# Designing a minibinder against a bacterial STAS domain-containing protein

Target sequence: MNIERKDIEGESIFIIMDELVSHNISYLSDELHRFAKNETGDAIIDLTYVRKIDSMSIAALIRFKNMLADNGRTMHLINPSETVLRVLELSGLEKFLLE

Starting minibinder: MRERLEKLYERAKRHSGDPEKVLENYRLAMEEIERAAEEEKENGEDEHKAEDLEALYDYMELRVKEFESGEIPINAGINFIKLMLNN

Backbone model:
């Protein structure tokens, strides 16, 4: 899984260059875990290039959001594709993950 | 776990007009997630997978209160179980 990262004062933007599916998520989970544990600041997950998301990838994002929130930090998803947005809306996750 | 989740989804969908029965199946799906987290800890191949499943369980528990209050439509809970089947 390829992830590009841009750091802007107080925020880190993780640009996901692959699908968010269970066989790919371990790499992302490791990167996000290291960020939550070893750094300070908020996170933005950029979904511009993501065409598919499954339940385990969503679980990993929920965990990451909670890890940051425990320290007063935020995680936001941006630029979901129409397909990803529909999955989040139908499952009741839109407000939790996109806002 | 997959066979069990399929039955819970079908049951919840069949009773979609009965919020109490839908919530009952949603809670049973939470138990399946908890069991899966325990199994993943025993199998140990992905160190984050058990923690991810625990976070999913905690999220589902938070949503129960929102379903009971009517803040979120119970059909979203049915669709969430379906999402768990479509990995």
């Amino acid at each position: 899984m390829n992830i590009e990262r841009k750091d802007i004062e107080g925020e880190s933007i993780f640009i996901i260059m692959d699908e968010l599916v269970s066989h790919n998520i371990s790499y992302l989970s490791d990167e996000l875990h290291r960020f939550a544990k070893n750094e300070t600041g908020d996170a933005i997950i950029d979904l511009t290039y993501v065409r598919k998301i499954d339940s385990m990838s969503i679980a990993a994002l929920i965990r990451f959001k909670n890890m940051l929130a425990d320290n007063g930090r935020t995680m936001h998803l941006i630029n979901p594709s129409e397909t990803v947005l529909r999955v989040l809306e139908l499952s009741g996750l839109e407000k939790f993950l996109l806002e | 776990m997959r066979e069990r989740l399929e039955k819970l989804y079908e049951r919840a969908k069949r009773h979609s007009g009965d919020p109490e029965k839908v919530l009952e199946n949603y809670r049973l799906a939470m138990e399946e997630i908890e069991r899966a987290a325990e199994e993943e800890k025993e199998n140990g191949e992905d160190e984050h997978k058990a923690e991810d499943l625990e976070a999913l369980y905690d999220y589902m528990e938070l949503r129960v209160k929102e379903f009971e209050s009517g803040e979120i439509p119970i059909n979203a809970g049915i669709n969430f179980i379906k999402l768990m089947l479509n990995n």

Every structure here is predicted, and every verdict on binding is computed from those structures rather than measured.

## Round 1

Binder Leu83 rests against target Ile58 and Val87. What does L83S do to the starting design, our template?

It is expected to hurt, and no reliable complex emerges. Small, polar serine probably leaves this hydrophobic patch uncovered.

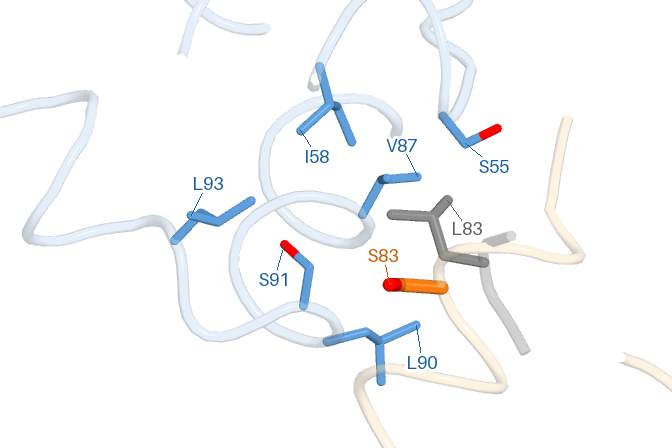
L83S near target Ile58 and Val87, with the old side chain gray, the new one orange and target residues blue. The close-ups each come from a single predicted structure, whose polar contacts are dashed; the text goes by what most predictions agree on, which may be fewer bonds.

## Round 2

Binder Leu56 lies against target Ala59. How does L56H fare?

It is expected to hurt badly, leaving the binder's placement uncertain. A polar ring likely suits alanine's methyl group less well than leucine does.

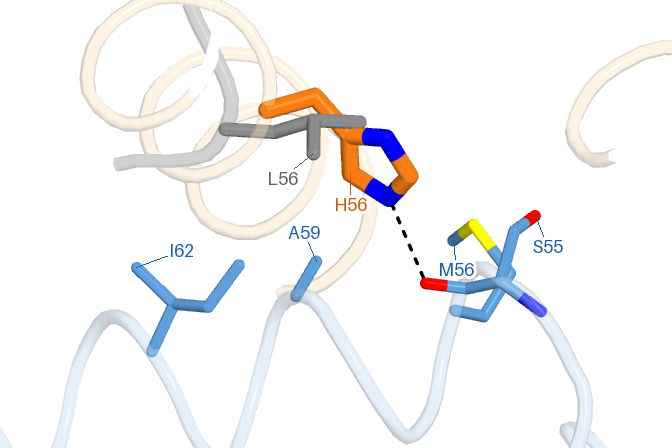
L56H beside target Met56, Ala59 and Ile62.

## Round 3

Binder Lys49 touches target Met56, Tyr59 covers target Ile62, Leu93 and Phe96, and Asn87 hydrogen-bonds to target Ser55's backbone. What follows from K49F/Y59R/N87A?

The combination is expected to hurt severely, with no dependable pose. Burying arginine's charge among hydrophobic residues is a plausible cause, though untested alone.

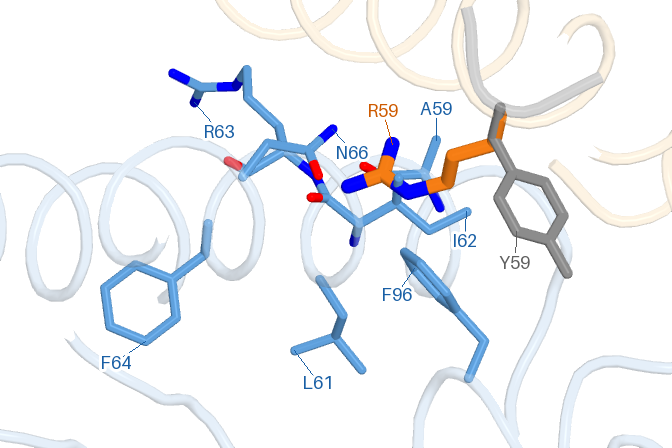
Y59R laid onto the template's pose, near target Ile62 and Phe96.

## Round 4

Binder Ala55 sits against target Arg63, while Met84 grazes target Ser55. What about A55V/M84I?

This pair is expected to hurt, and the docking becomes uncertain. Both newcomers are beta-branched, which helices tolerate poorly, so either could be responsible.

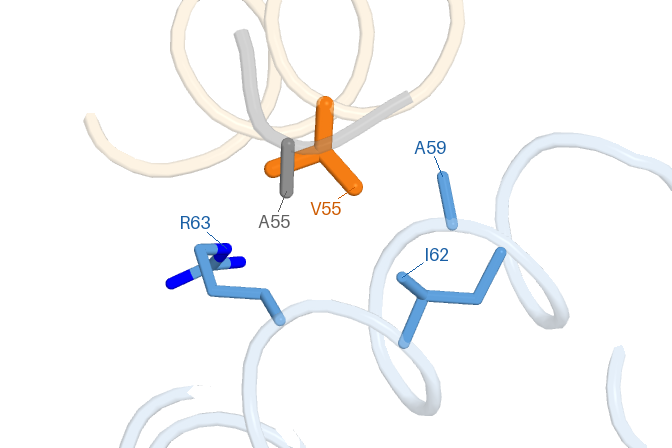
A55V near target Ala59, Ile62 and Arg63.

## Round 5

Binder Glu47 has no lasting target contact, Ala55 meets target Arg63, and the binder's own Arg63 hydrogen-bonds to target Gly92's backbone. Where does E47D/A55V/R63E lead?

It is expected to hurt greatly, without a trustworthy pose. Valine may crowd the interface, and glutamate cannot donate arginine's hydrogen bond, but their effects are inseparable.

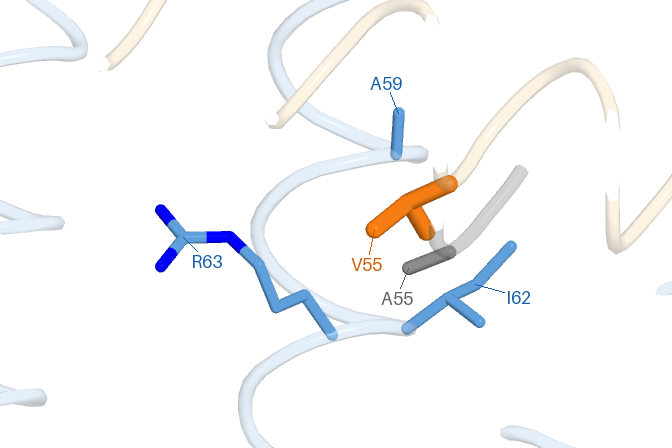
A55V, from E47D/A55V/R63E, beside target Ile62 and Arg63.

## Round 6

Binder Ala55, against target Arg63, now changes alone. What does A55Q bring?

Glutamine is expected to hurt badly, and the model finds no convincing arrangement. Together with the valine variants, this suggests room for only a small side chain.

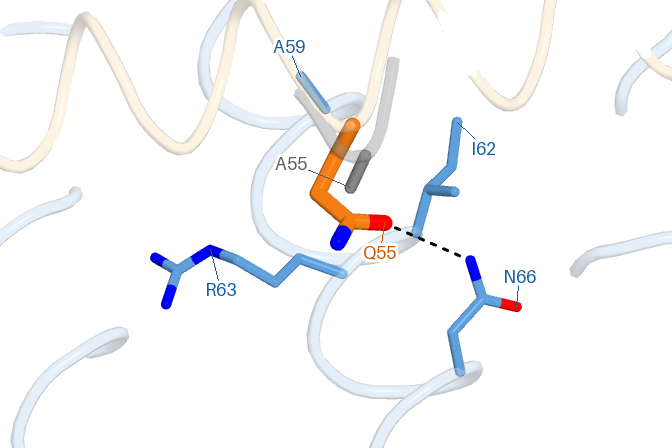
A55Q near target Ile62, Arg63 and Asn66.

## Round 7

Binder Glu51 forms a salt bridge with target Arg63, and Asn79 hydrogen-bonds to target Leu90's backbone. How does E51K/N79V compare?

It is expected to make little difference, so the template stays. Both residues still touch their partners without those polar bonds, and binder Met84 settles against target Ser55. Neither bond appears essential.

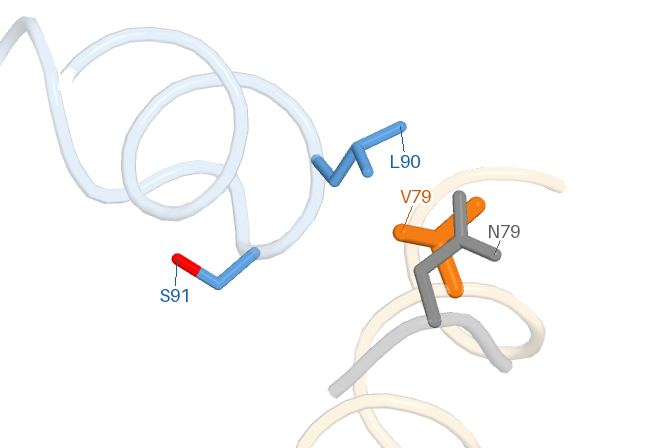
N79V beside target Leu90 and Ser91.

## Round 8

Binder Phe80 leans on target Leu93. What happens with F80M?

Methionine is expected to help, and it enters the template. It keeps the contact, perhaps fitting more easily than a rigid ring. Elsewhere, binder His48 presses against target Asp30 but loses its hydrogen bond to target Arg63, and binder Leu83 leaves target Val87.

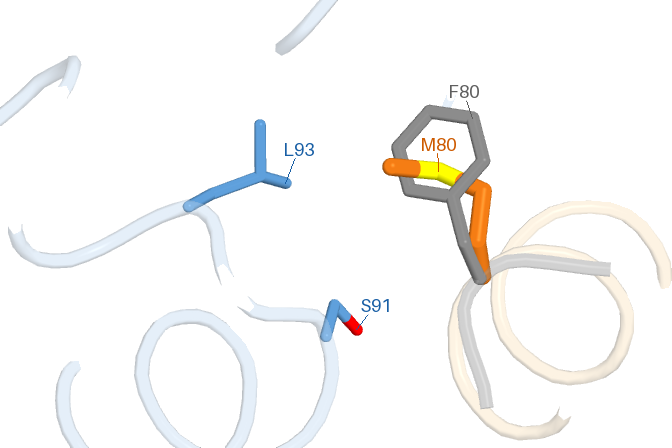
F80M beside target Ser91 and Leu93.

## Round 9

Binder His48 touches target Asp30, His33 and Arg63, and Met80 meets target Leu93. What comes of H48S/M80Y?

These substitutions are expected to hurt severely, leaving the pose unresolved. Serine may be too short to span histidine's partners, or tyrosine too bulky and polar for its site.

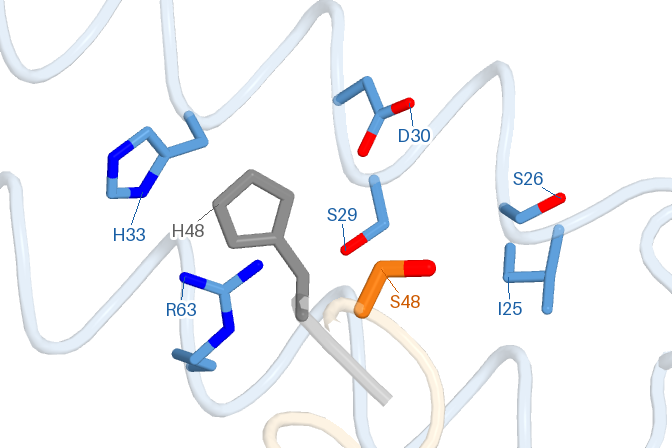
H48S laid onto the template's pose, near target Asp30, His33 and Arg63.

## Round 10

Binder Lys49 and Met80 touch target Met56 and Leu93, respectively. How does K49Y/M80H do?

It is expected to hurt badly, with no credible complex. Either ring could be responsible, although phenylalanine, tyrosine and histidine at 80 all appear in designs that trail the methionine template.

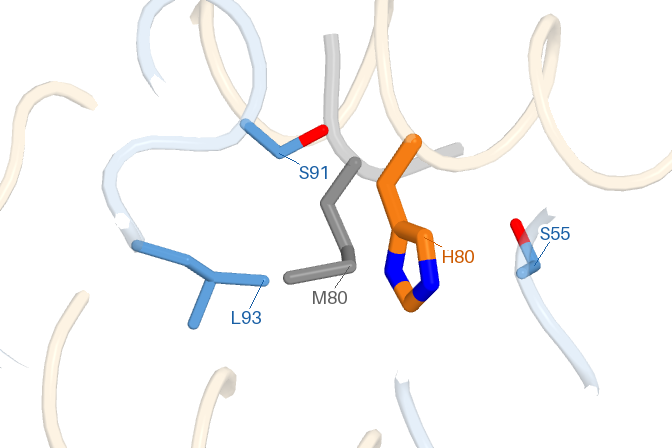
M80H near target Ser91 and Leu93.

## Round 11

Binder Leu53 contacts target Met56, and Leu56 contacts target Ala59. What is the effect of L53V/L56W?

The pair is expected to hurt greatly, and the binder has no assured placement. Valine may fall short, while tryptophan may overfill a space suited to leucine.

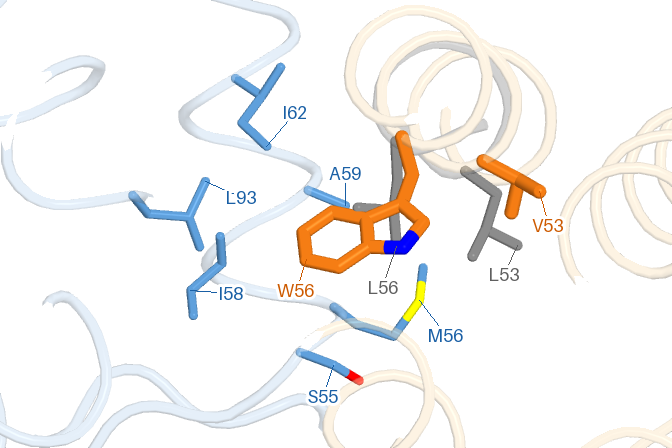
L53V/L56W near target Met56, Ala59 and Ile62.

## Round 12

Binder Leu53 meets target Met56, and Leu83 now lies against target Ser55 and Ile58. What does L53A/L83M yield?

It is expected to hurt severely, again without a reliable pose. Alanine probably gives up hydrophobic contact, though methionine's different shape could also matter.

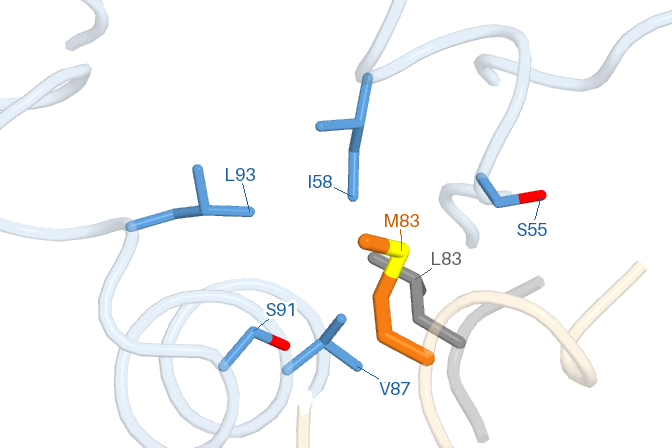
L83M near target Ser55, Ile58 and Val87.

## Round 13

Binder Lys49 runs alongside target Met56. Where does K49R leave us?

Predicted binding is essentially unchanged, and the template keeps lysine. Arginine makes the same contact, presumably because both offer a long, flexible hydrocarbon stem.

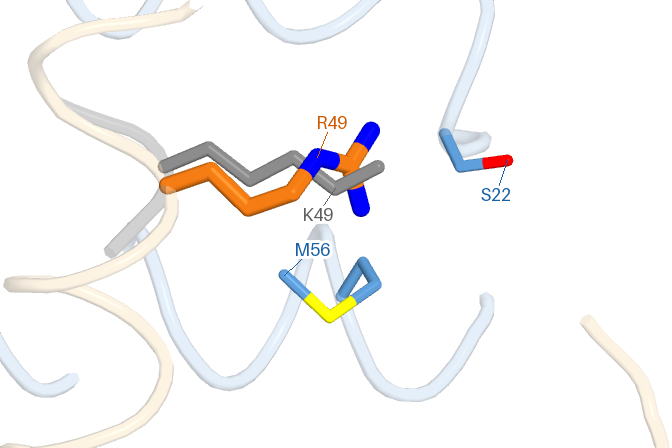
K49R near target Ser22 and Met56.

## Round 14

Binder Glu51 pairs with target Arg63's positive charge. How does E51Y turn out?

Tyrosine is expected to hurt badly, making the pose doubtful. Because lysine was tolerated in round 7, the ring's bulk is a likelier cause than the missing salt bridge.

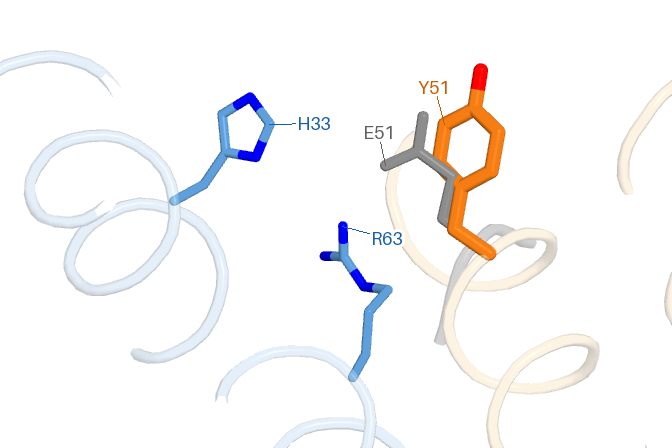
E51Y beside target His33 and Arg63.

## Round 15

Binder Ala76 only brushes target Leu90, Ser91 and Gly92. What does A76K change?

Lysine is expected to help greatly and joins the template. It lies along target Ser91 and Gly92, hydrogen-bonds to Glu89's backbone and forms a salt bridge with Glu94. Its reach and charge likely explain the gain, despite binder Asp52 losing some packing against target Arg63.

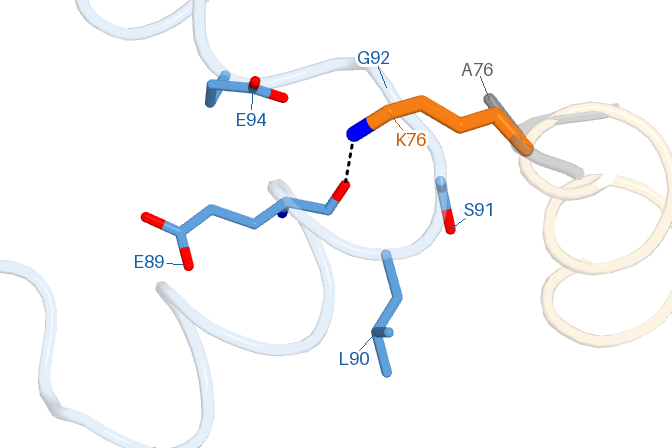
A76K near target Glu89, Gly92 and Glu94.

## Round 16

Binder Leu83 still contacts target Ser55 and Ile58. What results from L83V?

Valine is expected to hurt severely. It touches target Val87 and Ser91 instead, while binder Lys76 loses its salt bridge and binder His48 its packing on target Asp30. The shorter side chain may shift the binder's seating.

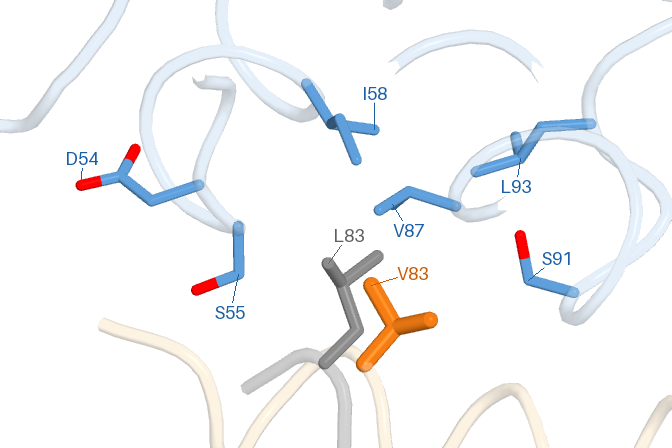
L83V near target Ile58, Val87 and Ser91.

## Round 17

Binder Tyr59 covers target Ile62, Leu93 and Phe96 and hydrogen-bonds to Gly92's backbone, while binder Met84 skims target Ser55. How does Y59W/M84L perform?

The pair is expected to help, and both carry forward. Tryptophan keeps the hydrophobic contacts and rests on target Gly92 without the hydrogen bond. Binder Leu84 remains peripheral, and Met80 leaves target Leu93. The broader ring may fill the patch better, but neither substitution is tested alone.

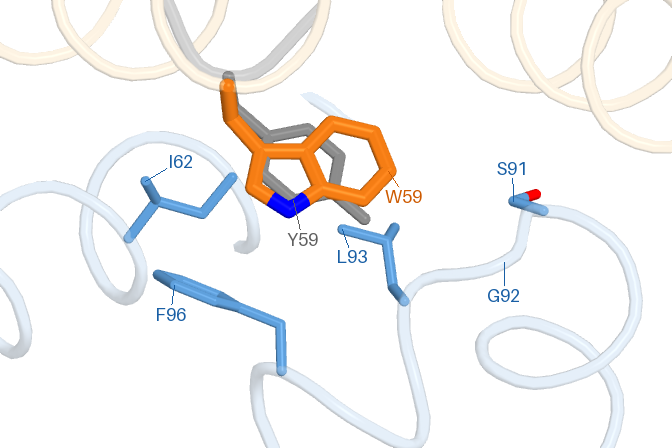
Y59W among target Ile62, Gly92, Leu93 and Phe96.

## Round 18

Binder Asp52 touches target Ala59 and Ala60 and forms a salt bridge with target Arg63. Binder Asn79 hydrogen-bonds to target Leu90's backbone, and Asn86 grazes target Asp54. What does D52E/N79G/N86S do?

Together they are expected to help, and all are kept. Glu52 trades the salt bridge for a hydrogen bond to target Ser29, Gly79 makes little contact, and Ser86 meets target Asp54 and hydrogen-bonds to Ser55's backbone. Binder Asp46 also stops crowding the like-charged target Asp30. Any of these changes may contribute.

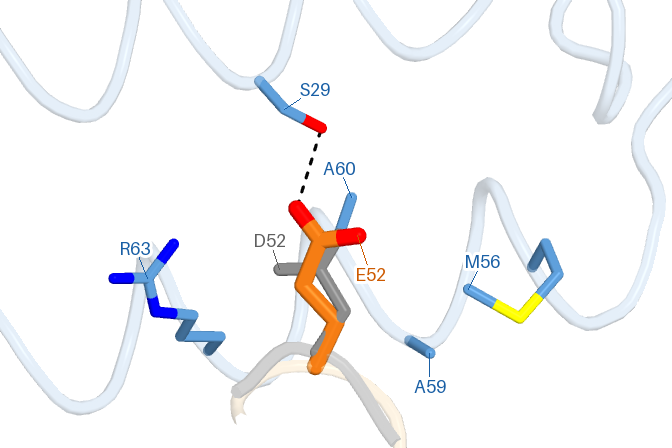
D52E near target Ser29, Ala60 and Arg63.

## What this target wants

The best design carries D52E/Y59W/A76K/N79G/F80M/M84L/N86S and is predicted to bind far better than the start, with a confidently modelled interface.

Final minibinder: MRERLEKLYERAKRHSGDPEKVLENYRLAMEEIERAAEEEKENGEDEHKAEELEALYDWMELRVKEFESGEIPINKGIGMIKLLLSN

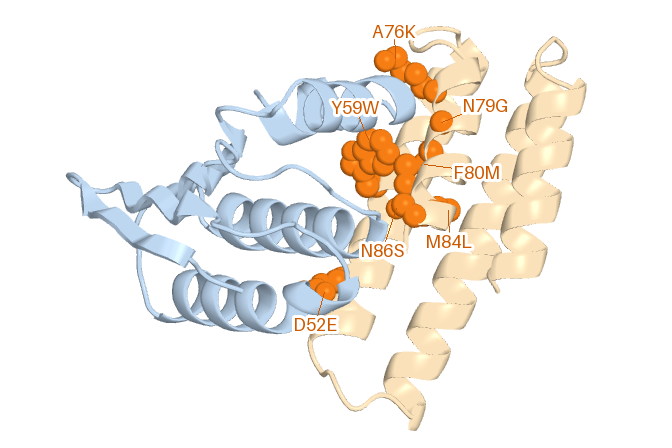
The final complex, with the target pale blue, the binder pale orange and side chains differing from the start as orange spheres.

The predictions favor a hydrophobic center: binder leucines at 53, 56 and 83 against target Met56, Ala59 and Ile58, respectively, and a large aromatic at binder 59 over target Ile62, Leu93 and Phe96. Binder 55 does best as alanine, and 80 as methionine, although Met80 ends without a steady target contact.

Around that center, they favor binder Lys76 reaching target Glu89 and Glu94, and lysine or arginine at binder 49 beside target Met56. The best design also holds binder His48, Glu51 and Glu52 around target Arg63, and binder Ser86 and Asn87 at target Ser55, though their separate contributions are uncertain.

The predictions argue against shortening Leu83, enlarging Ala55, or placing a ring at binder 51 or 56. With less certainty, because other substitutions came along, they also discourage shrinking His48 or Leu53, rings at 49, and a charge at 59.